Interviewer: What surface does this nanobody cover on its target, the copper chaperone NosL from Cytophagales?

Designer: Mostly loops, mixing charged and hydrophobic side chains, with a little helix alongside. The structures and outcomes here are all computed predictions, not laboratory measurements.

Interviewer: The target sequence is: MKYPINLSIFILIFLFSCTPKPQPINYGEDGCHYCKMTIVDSRYAAEAVTSKSKVYKFDAVECLLNFINENGDTEFSLKLISPFDSEGLTSAESCVYLRTPELPSPMGEYLNGLSDHEFAEELQEKHGGEIYTWNELLKKFGSLPEMNIN

The starting nanobody is: QVQLVESGGGLVQAGGSLRLSCAASESISSLDEVGWFRQAPGPEREFVATIIIKIDLIYYRNSVKGRFTISRDNAKNTVYLQMNNMKPEDTAVYYCAAYRRRPGPGGRREIYWGQGTQVTVSS

Co-folded model of the target and the binder:
Amino acid sequence: MKYPINLSIFILIFLFSCTPKPQPINYGEDGCHYCKMTIVDSRYAAEAVTSKSKVYKFDAVECLLNFINENGDTEFSLKLISPFDSEGLTSAESCVYLRTPELPSPMGEYLNGLSDHEFAEELQEKHGGEIYTWNELLKKFGSLPEMNIN
Amino acid sequence: QVQLVESGGGLVQAGGSLRLSCAASESISSLDEVGWFRQAPGPEREFVATIIIKIDLIYYRNSVKGRFTISRDNAKNTVYLQMNNMKPEDTAVYYCAAYRRRPGPGGRREIYWGQGTQVTVSS
């Protein structure tokens, strides 16, 4: 009788501890794992979690993209954005990405993640630029056209 | 280096109003963006409001929309934050931030901070 109850408890505890989990970004204190700058602005922040539960934090979507491209053999369980237009971390795949010289970004690619797709289209209509999906950025980021900034 | 000086902080009753000022050492028109952040007791500094200068785009944190108004006076090199209907959760040190980046692709932006001004909202 003693073993079956104890075994069930151990199994439940073990299963919960294997799930990769995101961590909150401590703005003003945490550093970007790619560019080493302090993460201060929630409108641009990003995070990656590996299948082994290691957490990497970034001050820009560009830094996350560069990190993924340089770590092609790493399996990422979560790729998260703190979007320009909403508070908190959300899936990078659920956002769209407006690239326009009219909206500066921390690392100079003018890349802005937005959770509201209609708002992104409104900004594009008013200020120009291109809208990308996450999957398009994964394929294209290293080869995006140079942007004129005059 | 851009220098920023905040003023206008103080004690206010819940439901009251304050106006913060941020005086810049150089023309607002030479900056990419100017805005306000705040830090309550605790570790996290949070975005409040900003103006993207070139396109005059104003954006607010959701919890302050409709209560706070950011504006600028280019002749005075000053950005304002008008805070109305204030709540105890607005209590924080408020920081002005200015962004500038070098021309050209791949240019990193630099962030300049003021020293902060204390705002306290009592019940």
């Amino acid at each position: 009788m003693k073993y079956p109850i104890n075994l069930s408890i151990f199994i439940l505890i073990f299963l919960f501890s294997c799930t990769p989990k995101p961590q909150p970004i401590n703005y003003g204190e945490d550093g970007c794992h790619y560019c080493k700058m302090t993460i201060v602005d929630s409108r641009y922040a990003a995070e990656a979690v590996t299948s082994k539960s290691k957490v990497y934090k970034f001050d820009a979507v560009e830094c996350l993209l560069n990190f993924i491209n340089e770590n092609g053999d790493t399996e990422f369980s979560l790729k998260l954005i703190s979007p320009f237009d909403s508070e908190g971390l959300t899936s990078a795949e659920s956002c769209v990405y407006l690239r326009t010289p009219e909206l500066p970004s921390p690392m100079g690619e003018y890349l802005n993640g937005l959770s509201d797709h209609e708002f992104a289209e409104e900004l594009q209509e008013k200020h120009g630029g291109e809208i990308y999906t996450w999957n398009e950025l994964l394929k294209k980021f290293g080869s995006l056209p140079e942007m004129n900034i005059n | 280096q851009v220098q920023l000086v905040e003023s206008g902080g103080g004690l206010v009753q819940a439901g009251g109003s304050l106006r913060l000022s941020c005086a810049a050492s150089e023309s607002i028109s030479s900056l990419d963006e100017v805005g306000w952040f705040r830090q309550a007791p605790g570790p996290e500094r949070e975005f409040v409001a900003t103006i993207i200068i070139k396109i005059d785009l104003i954006y607010y944190r959701n919890s302050v929309k409709g209560r706070f108004t950011i504006s600028r006076d280019n002749a005075k090199n000053t950005v304002y934050l008008q805070m109305n209907n204030m709540k105890p959760e607005d209590t924080a040190v408020y920081y002005c931030a200015a962004y500038r980046r070098r021309p050209g692709p791949g240019g990193r932006r630099e962030i300049y901070w003021g020293q902060g001004t204390q705002v306290t909202v009592s019940s």

Numbering is sequential along each chain, with no antibody scheme. Is the Y59L candidate expected to bind less well than this starting design?

Designer: No, it is expected to bind better, and it becomes the running best. In CDR2, Tyr59 lies against the target's Phe84, Asp85 and Phe119 and hydrogen-bonds to the Asp85 backbone. Leucine keeps only Phe84, and the binder's Arg61 loses its salt bridge to target Glu87. But binder Ile52 and Leu57 now reach Phe84, and Asp32 meets target Pro104. The smaller side chain may let its neighbours settle closer.

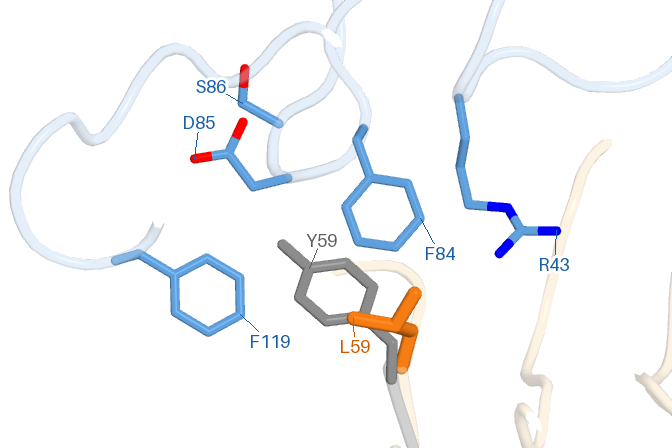
Y59L beside target Phe84, Asp85 and Phe119, with the old side chain gray, the new one orange and target residues blue. These views use one predicted model apiece and draw its polar contacts as dashes; the text counts only contacts that most of the models share.

Interviewer: Is the R100K/G107Q candidate predicted to be a poorer binder than the running best?

Designer: No, it is predicted to be better, and both mutations carry forward. CDR3 position 100 has no lasting target contact with either side chain. Gly107 grazes the target's Met107 and Gly108, and glutamine also brushes Pro106. The binder's Arg109 gains a hydrogen bond to target Tyr44. A shift in the loop is plausible, but neither mutation can be credited alone.

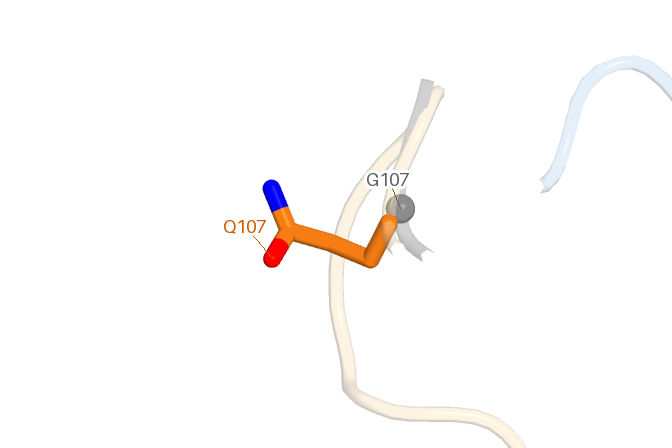
G107Q, with no target residue near enough to be drawn.

Interviewer: Does L59F weaken or strengthen the modelled grip on the target?

Designer: It weakens the predicted grip, so leucine stays. Phenylalanine still touches target Phe84, and binder Thr50 gains a hydrogen bond to target Arg43. However, binder Leu57 loses Phe84 and binder Glu44 loses target Asn26. Both aromatic residues trail leucine here, which suggests that a ring crowds this patch.

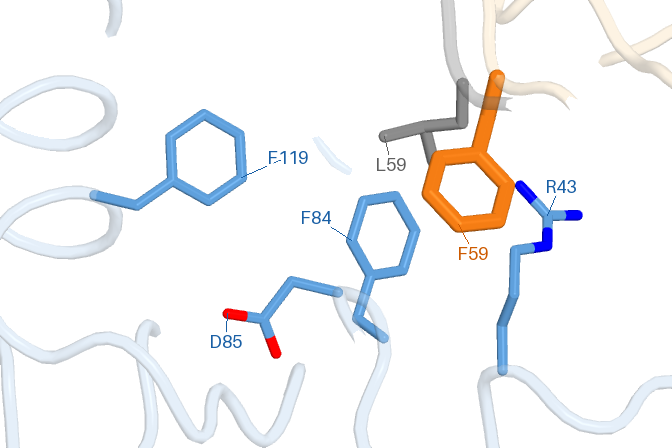
L59F with target Arg43, Phe84, Asp85 and Phe119.

Interviewer: Is R101Q expected to strengthen binding?

Designer: No, it is predicted to be about neutral, and the running best stands. Arg101 in CDR3 rests against the target's Tyr110 and hydrogen-bonds to it. Glutamine keeps the contact without the bond, so that bond and the positive charge seem to add little.

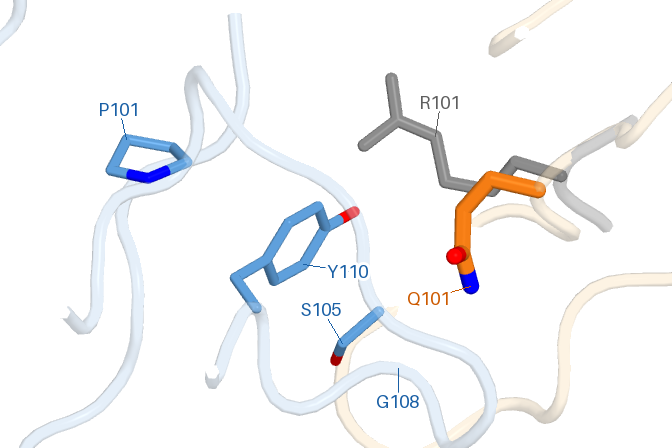
R101Q with target Pro101, Ser105, Gly108 and Tyr110.

Interviewer: Compared with the running best, does the I52Y candidate have improved predicted binding?

Designer: Yes, modelled binding improves, and it becomes the running best. Ile52 in CDR2 touches the target's Phe84 and Leu103. Tyrosine keeps those contacts and adds hydrogen bonds to target Arg43 and Tyr44, so a ring with a polar tip seems to suit this partly hydrophobic site.

In CDR3, Arg102 gains a salt bridge to target Glu102 and contact with Ile149, while Gly106 makes a backbone hydrogen bond with target Met107. The gain comes despite binder Lys54 losing its salt bridge to Glu102, Leu57 leaving Phe84 and Arg109 losing its bond to Tyr44.

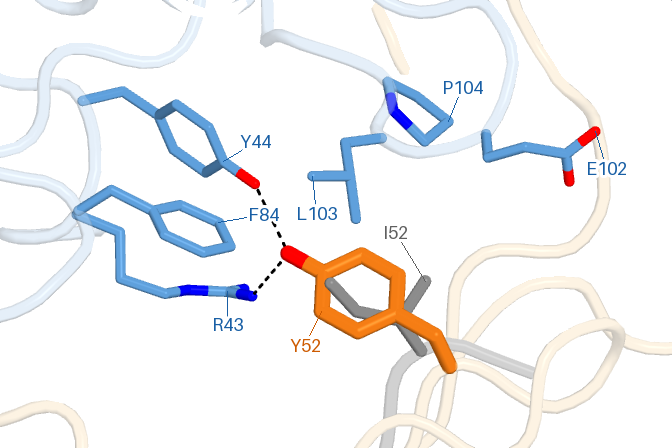
I52Y with target Arg43, Tyr44, Phe84 and Leu103.

Interviewer: True or false: with I111V, the nanobody is no longer predicted to bind as well as the running best.

Designer: False; it is predicted to bind about as well, and isoleucine stays. Ile111 in CDR3 only skims the target's Val40, and the shorter valine makes no lasting contact. Binder Arg102 also loses target Ile149, apparently at little cost.

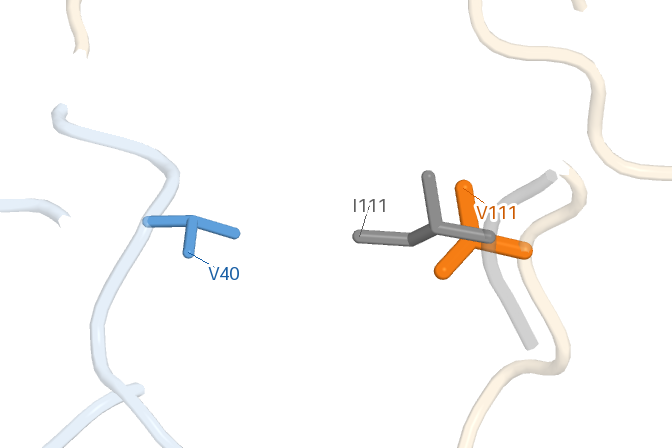
I111V beside target Val40.

Interviewer: Is the R109L candidate expected to bind less well than the running best?

Designer: Yes, weaker binding is predicted. Arg109 in CDR3 lies along the target's Pro104 and Pro106, backbone bonded to Pro106, but close to the like charge of target Arg43. Leucine removes that repulsion, keeps the proline contacts and adds Ser105. Yet despite some new contacts elsewhere, binder Arg102 loses its hydrogen bond to the target's Pro101 backbone, its Glu102 salt bridge and its Ile149 contact. Arg109 may help position the loop, and it is retained.

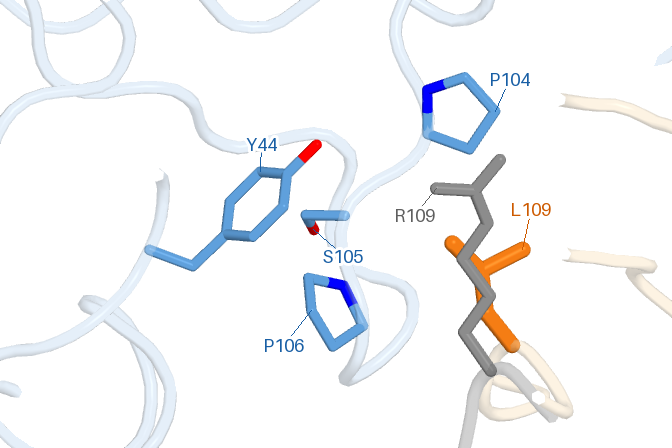
R109L with target Tyr44, Pro104, Ser105 and Pro106.

Interviewer: Is the R108H/R109I candidate predicted to be a poorer binder than the running best?

Designer: Yes, far poorer in the prediction, so neither mutation is kept. Arg108 in CDR3 hydrogen-bonds to the target's Cys35 backbone and lies against Met37 and Met107; histidine holds none of these. Ile109 keeps target Pro104 but loses Pro106, backbone bond included. Binder Arg102 again loses Pro101, Glu102 and Ile149, though Arg101 picks up the last of these. The damage cannot be divided between the mutations.

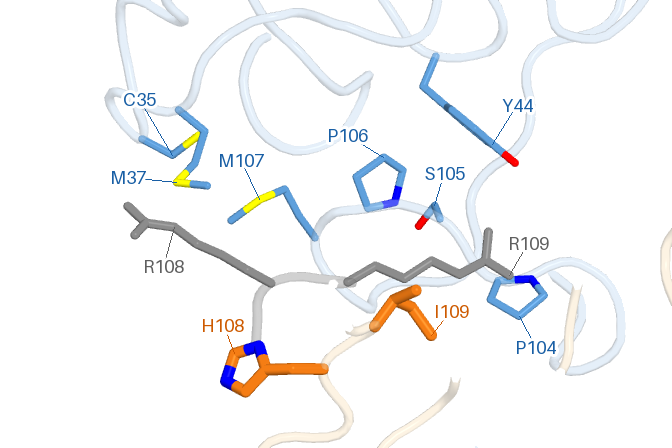
R108H/R109I with target Cys35, Met37, Pro104, Pro106 and Met107.

Interviewer: Does E33Q/R108I weaken or strengthen the modelled grip?

Designer: It greatly weakens the predicted grip and is set aside. Glu33 in CDR1 forms a salt bridge with target Arg43, which neutral glutamine cannot do, and isoleucine lacks the side-chain donors that Arg108 offers the target's Cys35 backbone. Either could matter, but the candidate has no reliable placement on the target, so its contacts are unknown.

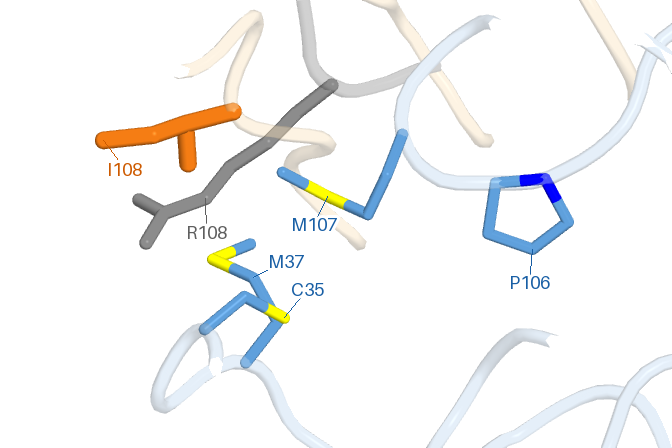
R108I with target Cys35, Met37, Pro106 and Met107.

Interviewer: Is R108E predicted to strengthen binding?

Designer: No, it is expected to weaken it, so arginine stays. Glutamate keeps target Met107 but loses Met37 and the Cys35 bond, as one might expect of a shorter side chain that cannot donate to a backbone carbonyl. Binder Arg109 gains target Ser105, but Arg102 again lets go of Pro101, Glu102 and Ile149.

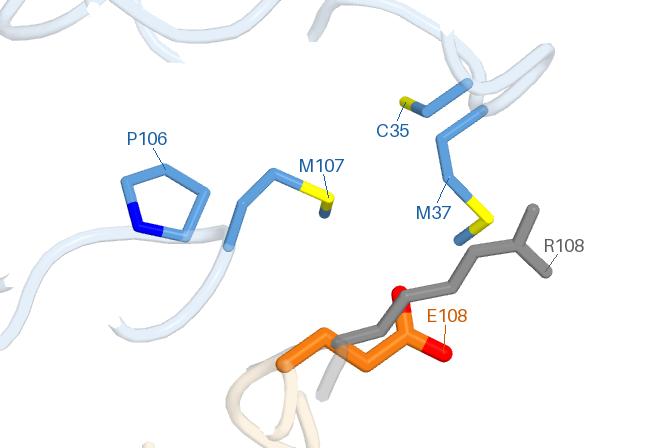
R108E with target Cys35, Met37, Pro106 and Met107.

Interviewer: Compared with the running best, does the I55Q candidate have improved predicted binding?

Designer: No, modelled binding declines, and isoleucine stays. Ile55 in CDR2 sits against the target's Glu102 and His127. Glutamine keeps both and adds hydrogen bonds to the Glu102 side chain and backbone. The contacts do not explain the decline; perhaps the new bonds fail to repay the cost of taking a polar group out of water.

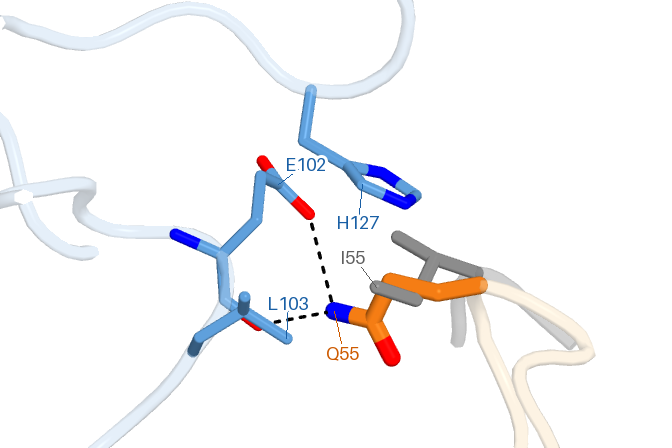
I55Q with target Glu102, Leu103 and His127.

Interviewer: True or false: with R109S, the nanobody is no longer expected to bind as well as the running best.

Designer: True; it is predicted to bind less well and is dropped. Serine keeps the backbone bond to target Pro106 but loses the side-chain packing along both prolines. Binder Arg102 loses the target's Pro101, Glu102 and Ile149, with binder Arg101 taking over Pro101 and Ile149. As with leucine, relief from the charge of Arg43 seems not to make up for a rearranged loop.

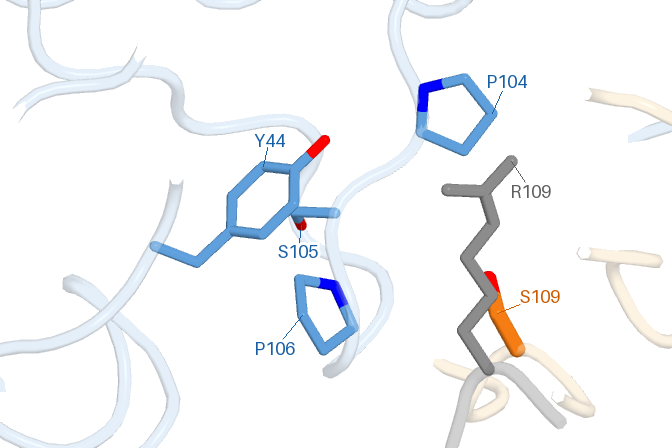
R109S with target Tyr44, Pro104, Ser105 and Pro106.

Interviewer: Is the G104Q candidate expected to bind less well than the running best?

Designer: No, comparable binding is predicted, and glycine stays. This CDR3 position only brushes the target's Met107, Gly108 and Ile149 with either residue. There seems to be room for a side chain, but little for glutamine to engage.

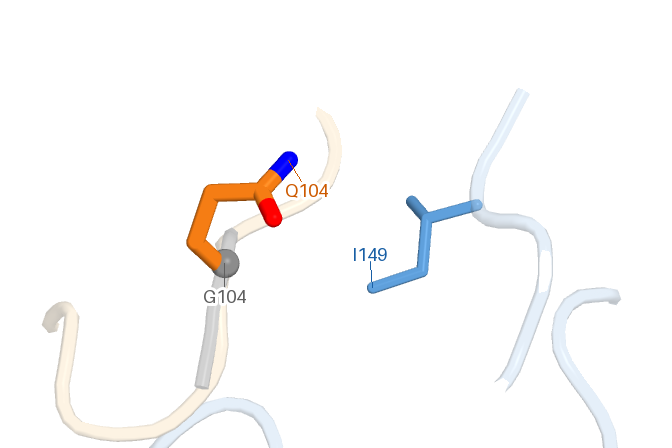
G104Q beside target Ile149.

Interviewer: Is the R108V candidate modelled as a poorer binder than the running best?

Designer: Yes, it is predicted to be poorer and is not kept. Valine still touches the target's Met37 and Met107, but the Cys35 bond goes, as do binder Arg102's links to Pro101, Glu102 and Ile149. Hydrophobic contact alone appears insufficient; arginine's polar tip may anchor the wider loop.

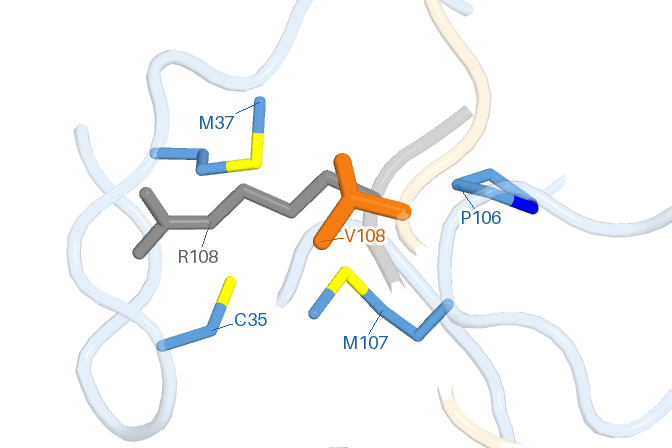
R108V with target Cys35, Met37, Pro106 and Met107.

Interviewer: Does E33P/L59I weaken or strengthen the computed grip?

Designer: It sharply weakens the predicted grip, so the running best stands. Proline removes the charge that pairs with target Arg43 and constrains the CDR1 backbone. Isoleucine changes the branching where Leu59, in the running best, meets target Phe84 and Phe119. No trustworthy bound arrangement emerges, and neither mutation can be singled out.

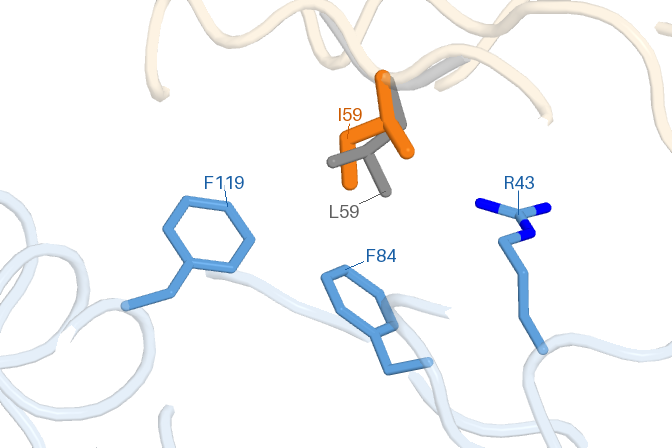
L59I, laid onto the earlier design's pose, with target Arg43, Phe84 and Phe119.

Interviewer: Is Y52R/I55F predicted to strengthen binding?

Designer: No, it is expected to weaken binding greatly and is set aside. Arginine would bring a positive charge to where Tyr52 hydrogen-bonds with target Arg43 and Tyr44, and phenylalanine would add bulk beside target Glu102 and His127. Repulsion and crowding are only guesses, because the candidate's position on the target is too uncertain.

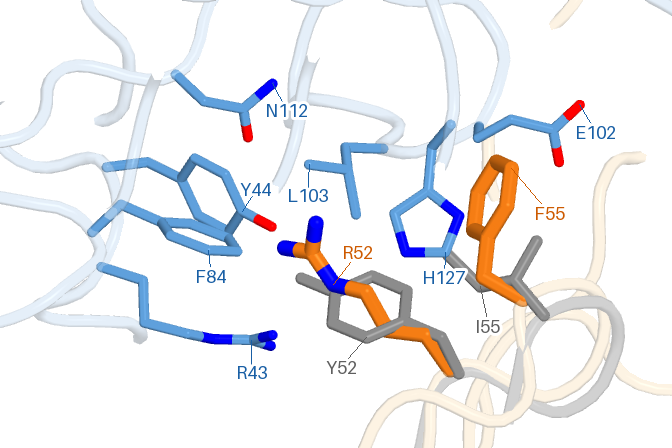
Y52R/I55F, laid onto the earlier design's pose, with target Arg43, Tyr44, Phe84, Glu102 and His127.

Interviewer: Which design comes out best overall?

Designer: The one carrying I52Y/Y59L/R100K/G107Q. It is predicted to bind far better than the start, with a confidently modelled interface.

Its sequence is: QVQLVESGGGLVQAGGSLRLSCAASESISSLDEVGWFRQAPGPEREFVATIYIKIDLILYRNSVKGRFTISRDNAKNTVYLQMNNMKPEDTAVYYCAAYKRRPGPGQRREIYWGQGTQVTVSS

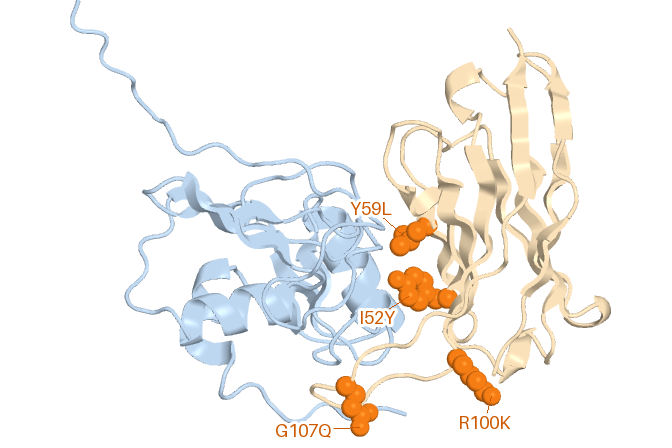
The final complex, with the target pale blue, the binder pale orange and the side chains that differ from the start as orange spheres.

Interviewer: What does this target want from a binder?

Designer: In CDR2, the predictions favor tyrosine at 52, spanning the target's hydrophobic Phe84 and Leu103 and polar Arg43 and Tyr44. They prefer leucine to an aromatic at 59, beside Phe84, and isoleucine to glutamine at 55.

In CDR3, they favor arginine at 108, reaching the target's Cys35 backbone across its methionines, and at 109, along its prolines. Replacing either consistently costs binder Arg102 its salt bridge to target Glu102. Binder positions 101, 104 and 111 tolerate the changes tried.

Binder Glu33 looks worth keeping opposite target Arg43, though it changes only alongside other mutations. The framework adds contacts through Phe37, Glu44, Arg45, Phe47, Arg61 and Asn62. Above all, the predictions argue against adding a hydrogen bond or removing a like charge at the expense of the surrounding fit.